Student: The target is a threonine-phosphate decarboxylase from Pseudomonadota, possibly just one domain: MLADRPAQHLQRQRLLIDSARLQQLLTVNGLEPSGGCALFQRVELANAAQLHGFLAERGVLVRLFNTPPGIRFGLPADEPGWQRLARGLSDFQQRYK

The starting nanobody, numbered sequentially along its chain, is: QVQLVESGGGSVQAGGSLRLSCAASGRTFSKYIMAWFRQAPGKERENVAVILSIGGGAYYAESVKGRFTISRDNAKNTVYLQMNSLKPEDTAVYYCAAFDPLSGVTGSSPPEFYWGQGTQVTVSS

In silico complex, binder last:
């Protein structure tokens, strides 16, 4: 109980900031989130499968949905994860713009 | 490299309203995610609201949803927190914070927040 409480509290403290950070990162790279929660942002796009594969090649794990086509982005666990996501999204936008 | 100054704190009866303002210095205000935090005596600081620099999205802690509204005016380099239906539990020092989600400090740590000095809000029953 005690160990679970500190971890849950710390996670709640970060979730608003991290959720906002994720949404802003998606937006600056031309992706428009259609919905999300504290842990995830969902983006609908026609080339979702292409983006999914592009990110996977660069070590970014996201969840692909087909109906409607889309990606669910989770919160990166650490700063290198954030940087890989940012770089992958920027490279994708640049390549398929 | 941004300085933040909060204002608008004070004392109010439960059920009342207050509007906090946070003036930022600098021409780069528009790139920052802006946030309000609060800290009651003896408690940990908690994030109550966040607003994106683009796209207009805002996020709220569950304890303040429907009662608090964060907004920003980039022309005035100012972020606001409209606090309605105030409760004694909202009594705290409120801090404005700015965070550059794309800052270039690479390596081992997250981008850092810039903090204001805080403004006291007291809600009496």
């Amino acid at each position: 109980m005690l160990a679970d409480r500190p971890a849950q509290h710390l996670q709640r403290q970060r979730l608003l900031i991290d959720s906002a950070r994720l949404q802003q990162l998606l937006t600056v790279n031309g992706l428009e989130p259609s919905g999300g929660c504290a842990l995830f942002q969902r983006v609908e796009l026609a080339n979702a499968a292409q983006l999914h594969g592009f990110l996977a090649e660069r070590g970014v794990l996201v969840r692909l949905f087909n109906t409607p086509p889309g990606i669910r982005f989770g919160l990166p666990a650490d700063e290198p994860g954030w940087q890989r996501l940012a770089r992958g999204l920027s490279d994708f936008q640049q390549r398929y713009k | 490299q941004v300085q933040l100054v909060e204002s608008g704190g004070g004392s109010v009866q439960a059920g009342g309203s207050l509007r906090l303002s946070c003036a930022a210095s600098g021409r780069t205000f528009s790139k920052y995610i802006m946030a309000w935090f609060r800290q009651a005596p003896g408690k940990e600081r908690e994030n109550v609201a966040v607003i994106l620099s683009i796209g207009g999205g805002a996020y709220y802690a569950e304890s303040v949803k429907g009662r608090f509204t964060i907004s920003r005016d980039n022309a005035k380099n100012t972020v606001y927190l409209q606090m309605n239906s105030l409760k004694p539990e909202d009594t705290a020092v409120y801090y404005c914070a700015a965070f550059d989600p794309l800052s270039g400090v690479t390596g081992s740590s997250p981008p850092e927040f810039y903090w204001g000095q805080g403004t006291q809000v007291t809600v009496s029953s």

Where does it sit?

Tutor: Mainly along the target helix carrying L16, I17, A20, R21, Q23 and Q24. The binder's CDR2 covers much of it, while its CDR3 residues F99 and F113 lean on target I17. All structures and binding outcomes here are computed, not measured.

Student: Does a variant with V to T at position 50 and F to Y at 99 improve binding?

Tutor: No, a large regression is predicted. Binder V50 touches target L16, I17 and A20, and F99 touches I17 and R21. Both mutations bring hydroxyls to a mostly greasy patch, which may be costly, but no reliable pose emerges to check.

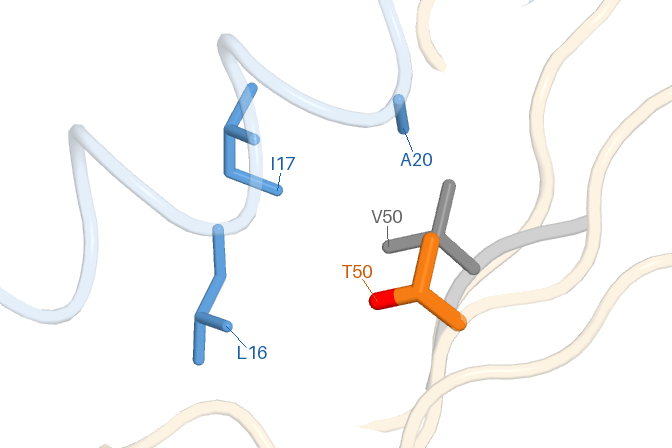
V to T at position 50 near target L16, I17 and A20, with the old side chain gray, the new orange and target residues blue. Throughout, dashed lines are the polar contacts of just the one model drawn; a bond that most other predictions lack is treated as absent in the text.

Student: Assume L to I at position 52, S to D at 109 and F to D at 113. Is binding predicted to drop?

Tutor: Yes, it is. Binder I52 keeps the leucine's contacts, and D109 stays off the target. D113 trades packing on target I17 for a salt bridge with R14, perhaps poor compensation for a hydrophobic contact.

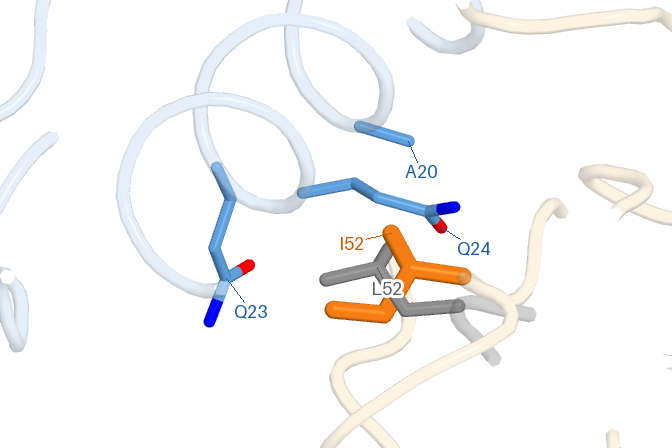
L to I at position 52, with target A20, Q23 and Q24.

Student: How does affinity change with I to A at position 33, G to Y at 55 and V to L at 105?

Tutor: Predicted affinity rises, so this becomes the working design. In CDR3, V105 only grazes target Q83, whereas the longer leucine reaches L25 and W82. Binder L102 also settles against target Q24 and L25. A33 gives up target A20 and Q24, and Y55 makes no lasting contact. The added hydrophobic packing plausibly helps, though no mutation is isolated.

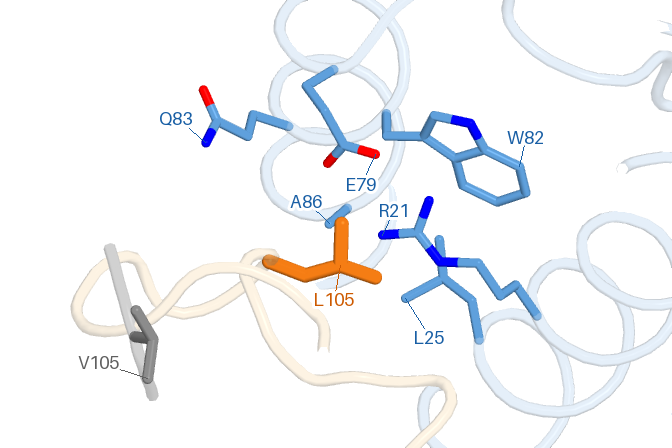
V to L at position 105, the old binder overlaid on the new pose, near target L25, W82 and Q83.

Student: How do Y to Q at position 59, S to Q at 103 and F to W at 113 affect the bound state?

Tutor: It is predicted to be destabilised. Binder Y59 lies across target L16, S19 and A20 and hydrogen-bonds to Q23 and Q41; glutamine holds only S19. That loss seems to outweigh Q103's new backbone hydrogen bond with target R21. W113 still meets target I17.

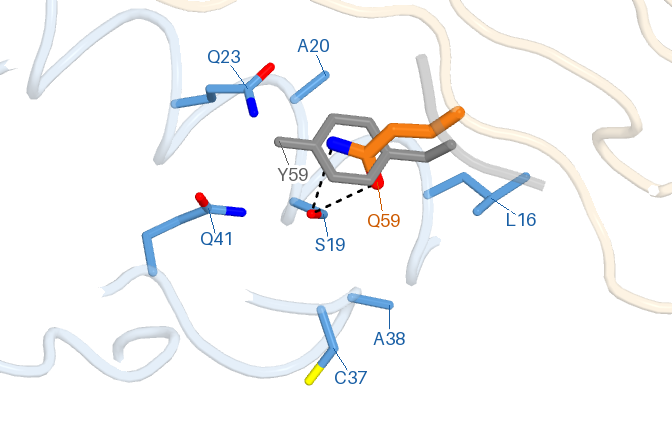
Y to Q at position 59, with target L16, S19, A20, Q23 and Q41.

Student: Are K to R at position 31, F to R at 99 and L to R at 105 harmful or helpful?

Tutor: Very harmful in the prediction, with no dependable pose. Binder K31 has no regular contact, but F99 covers target I17, and L105 covers L25 and W82. Charged arginines probably suit those nonpolar surfaces badly.

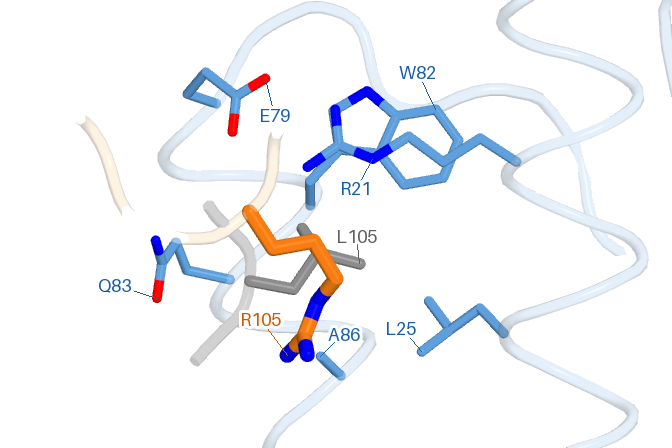
L to R at position 105, with target R21, L25 and W82.

Student: I'm thinking about L to Y at position 105 and F to V at 113. Worth it?

Tutor: Probably not; binding is predicted to fall sharply, and the placement becomes uncertain. Tyrosine may be too bulky beside target L25 and W82, or valine too short to reach I17.

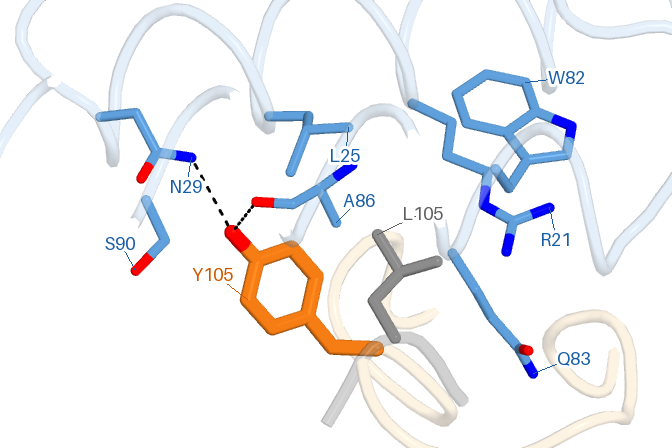
L to Y at position 105, with target R21, L25 and W82.

Student: Do G to S at position 57 and S to A at 103 improve binding?

Tutor: Yes, an improvement is predicted, and both join the working design. Binder G57 hardly reaches target Q23, while serine hydrogen-bonds to it. Position 103 only brushes target R21 either way, so the new bond is the likelier explanation.

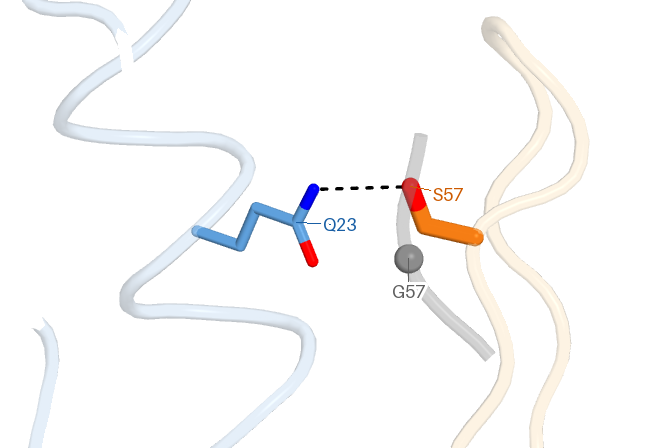
G to S at position 57, with target Q23.

Student: Assume V to T at position 50, L to P at 52 and P to N at 101. Does predicted binding drop?

Tutor: Yes, steeply, leaving no trustworthy pose. The original residues cover target L16, A20, R21, Q23 and Q24. Threonine and asparagine make that covering more polar, and proline could distort CDR2.

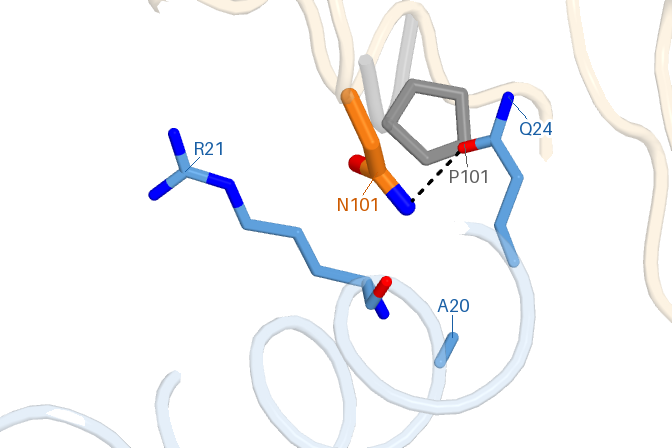
P to N at position 101, with target A20, R21 and Q24.

Student: What happens to affinity with L to T at position 52 and P to F at 101?

Tutor: Predicted affinity falls a long way. Binder T52 keeps target A20 and swaps Q23 for Q24. F101 retains the proline's contacts and adds target I17 and A20. The contacts don't explain the fall, though proline's rigidity may matter to CDR3.

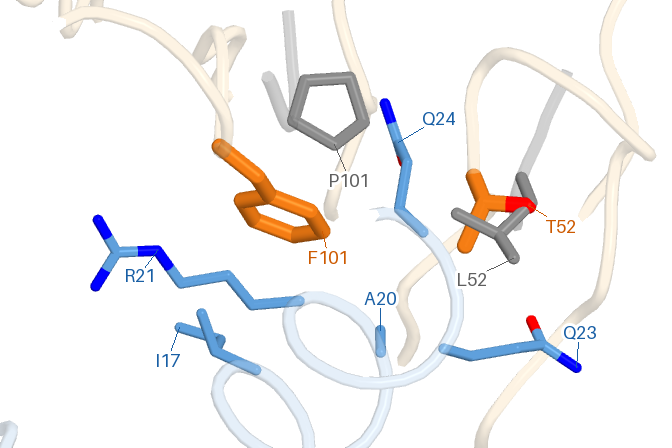
P to F at position 101 and L to T at 52, with target I17, A20, R21, Q23 and Q24.

Student: What do Y to F at position 59, F to L at 99 and G to E at 104 do to the bound state?

Tutor: The model strongly destabilises it and finds no convincing pose. Binder F59 lacks the hydroxyl for bonding to target Q23 and Q41, L99 offers I17 less surface, and E104 puts charge on a flexible position near target Q83. Any could be responsible.

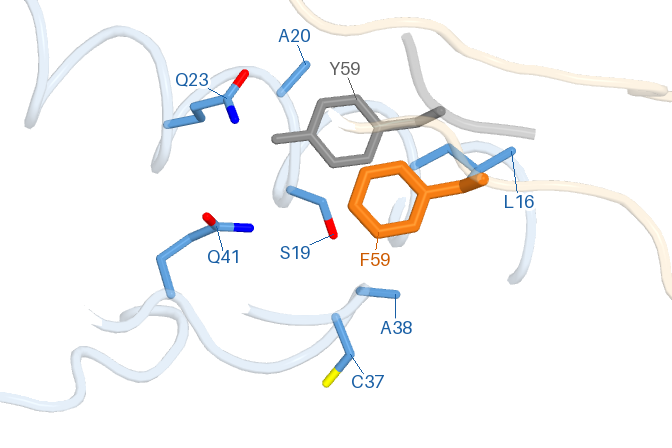
Y to F at position 59, with target L16, S19, A20, Q23 and Q41.

Student: Are S to P at position 108 and P to L at 111 harmful or helpful?

Tutor: Helpful, by prediction, and the working design takes both. Binder P111 has no stable contact by now, whereas leucine rests against target R21, whose long stem offers nonpolar surface. Binder A103 also gains a backbone hydrogen bond with that arginine. P108 stays off the target but might stiffen the loop.

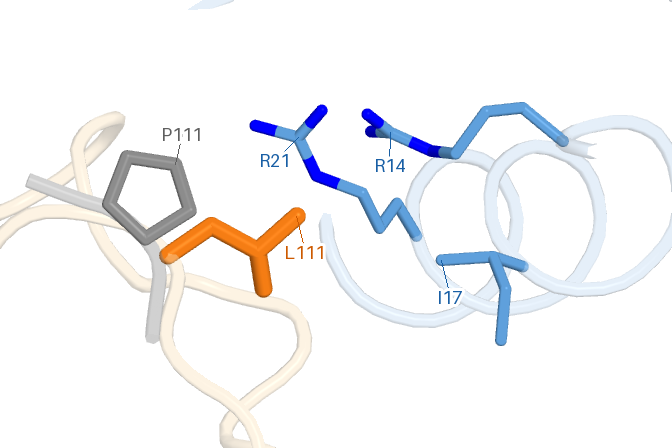
P to L at position 111, with target R14, I17 and R21.

Student: Would V to L at position 50 and L to K at 111 be worth it?

Tutor: Probably not; a large loss of binding is predicted. Binder K111 forms a salt bridge with target E79, but sets its positive charge beside R21, and binder P101 loses its hydrogen bond there. L50 only skims target L16, and binder Y59 slips off target S19 and A20.

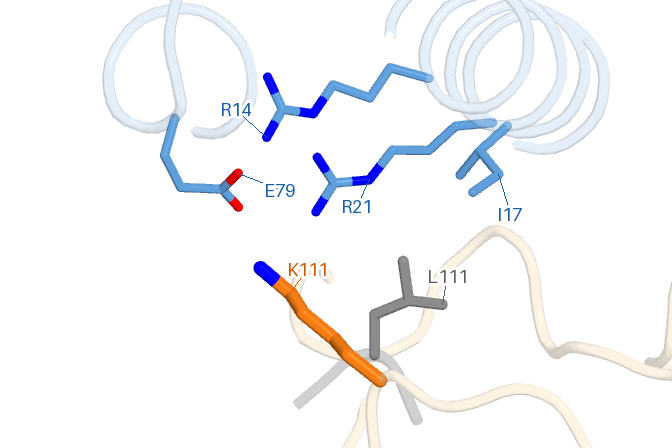
L to K at position 111, with target R21 and E79.

Student: Do V to I at position 50, L to E at 52 and Y to A at 59 improve binding?

Tutor: No, the prediction is a severe regression. Binder I50 and E52 keep their predecessors' partners, but A59 scarcely reaches target L16, forfeiting the tyrosine's packing and hydrogen bonds. Binder S57 also releases target Q23. Losing the ring probably hurts, as might a charge against target A20.

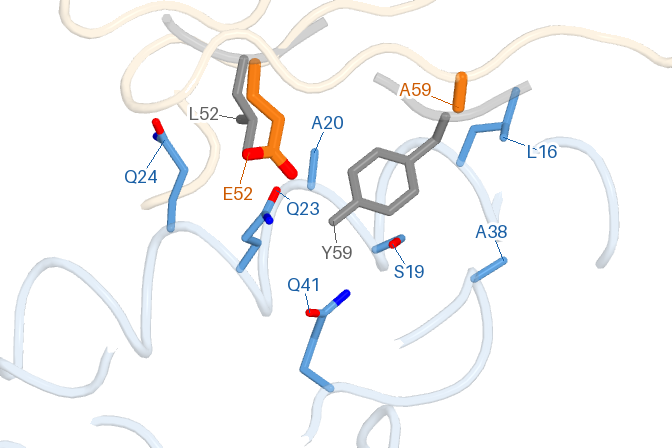
Y to A at position 59 and L to E at 52, with target L16, A20, Q23 and Q41.

Student: Assume I to T at position 54 and F to T at 113. Is binding expected to drop?

Tutor: Yes, a drop is predicted. Binder I54 rests on target Q24 and T27, while threonine just grazes Q24. T113 leaves target I17 altogether. Smaller, more polar side chains seem to cost packing at both ends of the interface.

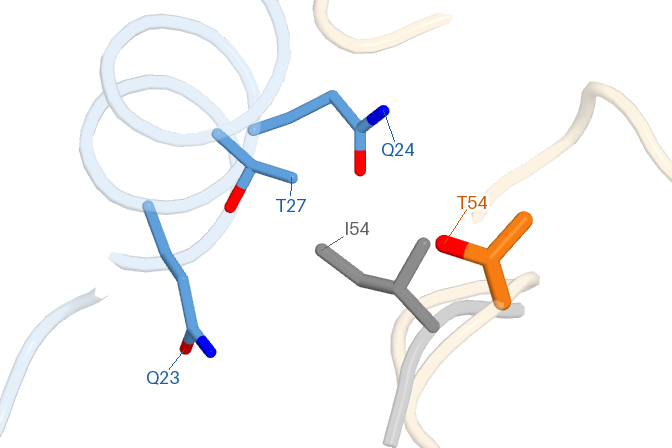
I to T at position 54, with target Q23, Q24 and T27.

Student: How does affinity respond to S to E at position 57 and L to V at 105?

Tutor: Predicted affinity falls. Binder E57 touches target Q23 without serine's hydrogen bond. L105 now lies against target R21 and W82, and valine meets L25 and W82 instead. Either the lost bond or the shorter reach could matter.

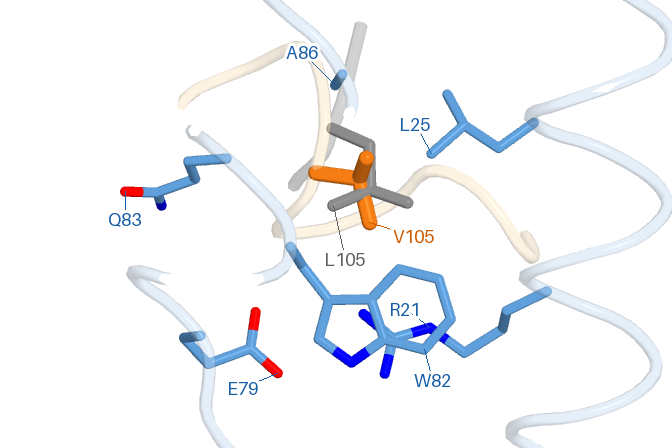
L to V at position 105, with target R21, L25 and W82.

Student: How do Y to V at position 59, L to V at 105 and T to L at 106 affect the bound state?

Tutor: It is destabilised in the model. Binder V59 keeps target L16 and S19 but loses A20 and the hydrogen bonds, and binder S57 lets go of target Q23. V105 again trades target R21 for L25. L106's faint new contact with target L25 and A86 apparently cannot compensate.

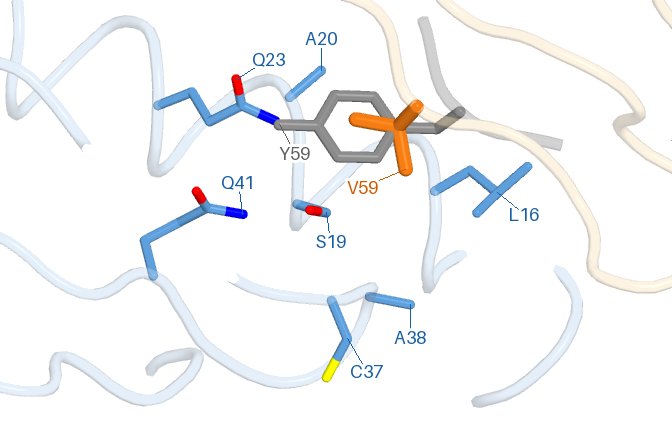
Y to V at position 59, with target L16, S19, A20, Q23 and Q41.

Student: Are V to W at position 50 and S to L at 57 harmful or helpful?

Tutor: Harmful, as predicted binding goes. Binder W50 still meets target L16, but the pose shifts, perhaps to accommodate its bulk, and binder N47 comes off that leucine. L57 touches target Q23 without the hydrogen bond.

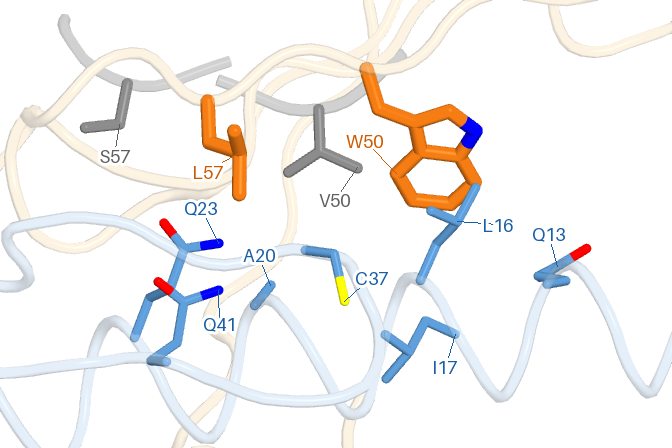
V to W at position 50 and S to L at 57, with target L16, A20 and Q23.

Student: Which design is best overall?

Tutor: The working design carrying A33, Y55, S57, A103, L105, P108 and L111. It is predicted to bind far better than the start, with a confidently modelled interface in which Y55 now touches target E32: QVQLVESGGGSVQAGGSLRLSCAASGRTFSKYAMAWFRQAPGKERENVAVILSIYGSAYYAESVKGRFTISRDNAKNTVYLQMNSLKPEDTAVYYCAAFDPLAGLTGPSPLEFYWGQGTQVTVSS

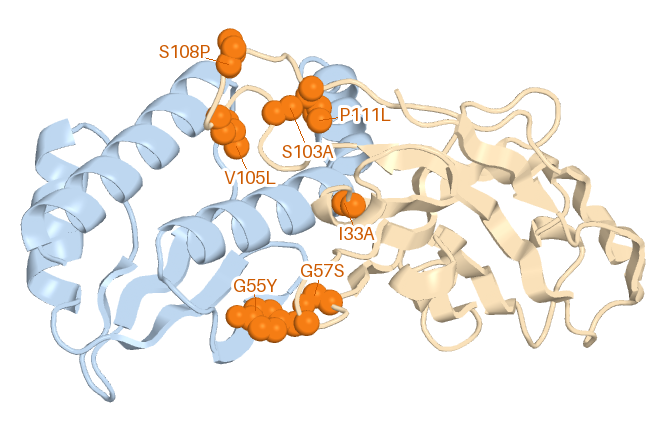
The final complex, target pale blue and binder pale orange, with side chains that differ from the start as orange spheres.

Student: So what does this target want?

Tutor: The predictions favor hydrophobic cover along its helix: binder V50 on L16, L52 on A20, I54 on Q24 and T27, and phenylalanines at 99 and 113 on I17. In CDR3 they favor P101 and leucines at 102, 105 and 111, together covering target R21, Q24, L25, V28 and W82. Polar groups fit at binder Y59, bonding to target Q23 and Q41, and S57, bonding to Q23.

Mutations were always combined, so individual credit is uncertain. Still, the predictions argue against replacing binder Y59, resizing V50, putting positive charge beside target R21, or trading hydrophobic packing for a salt bridge.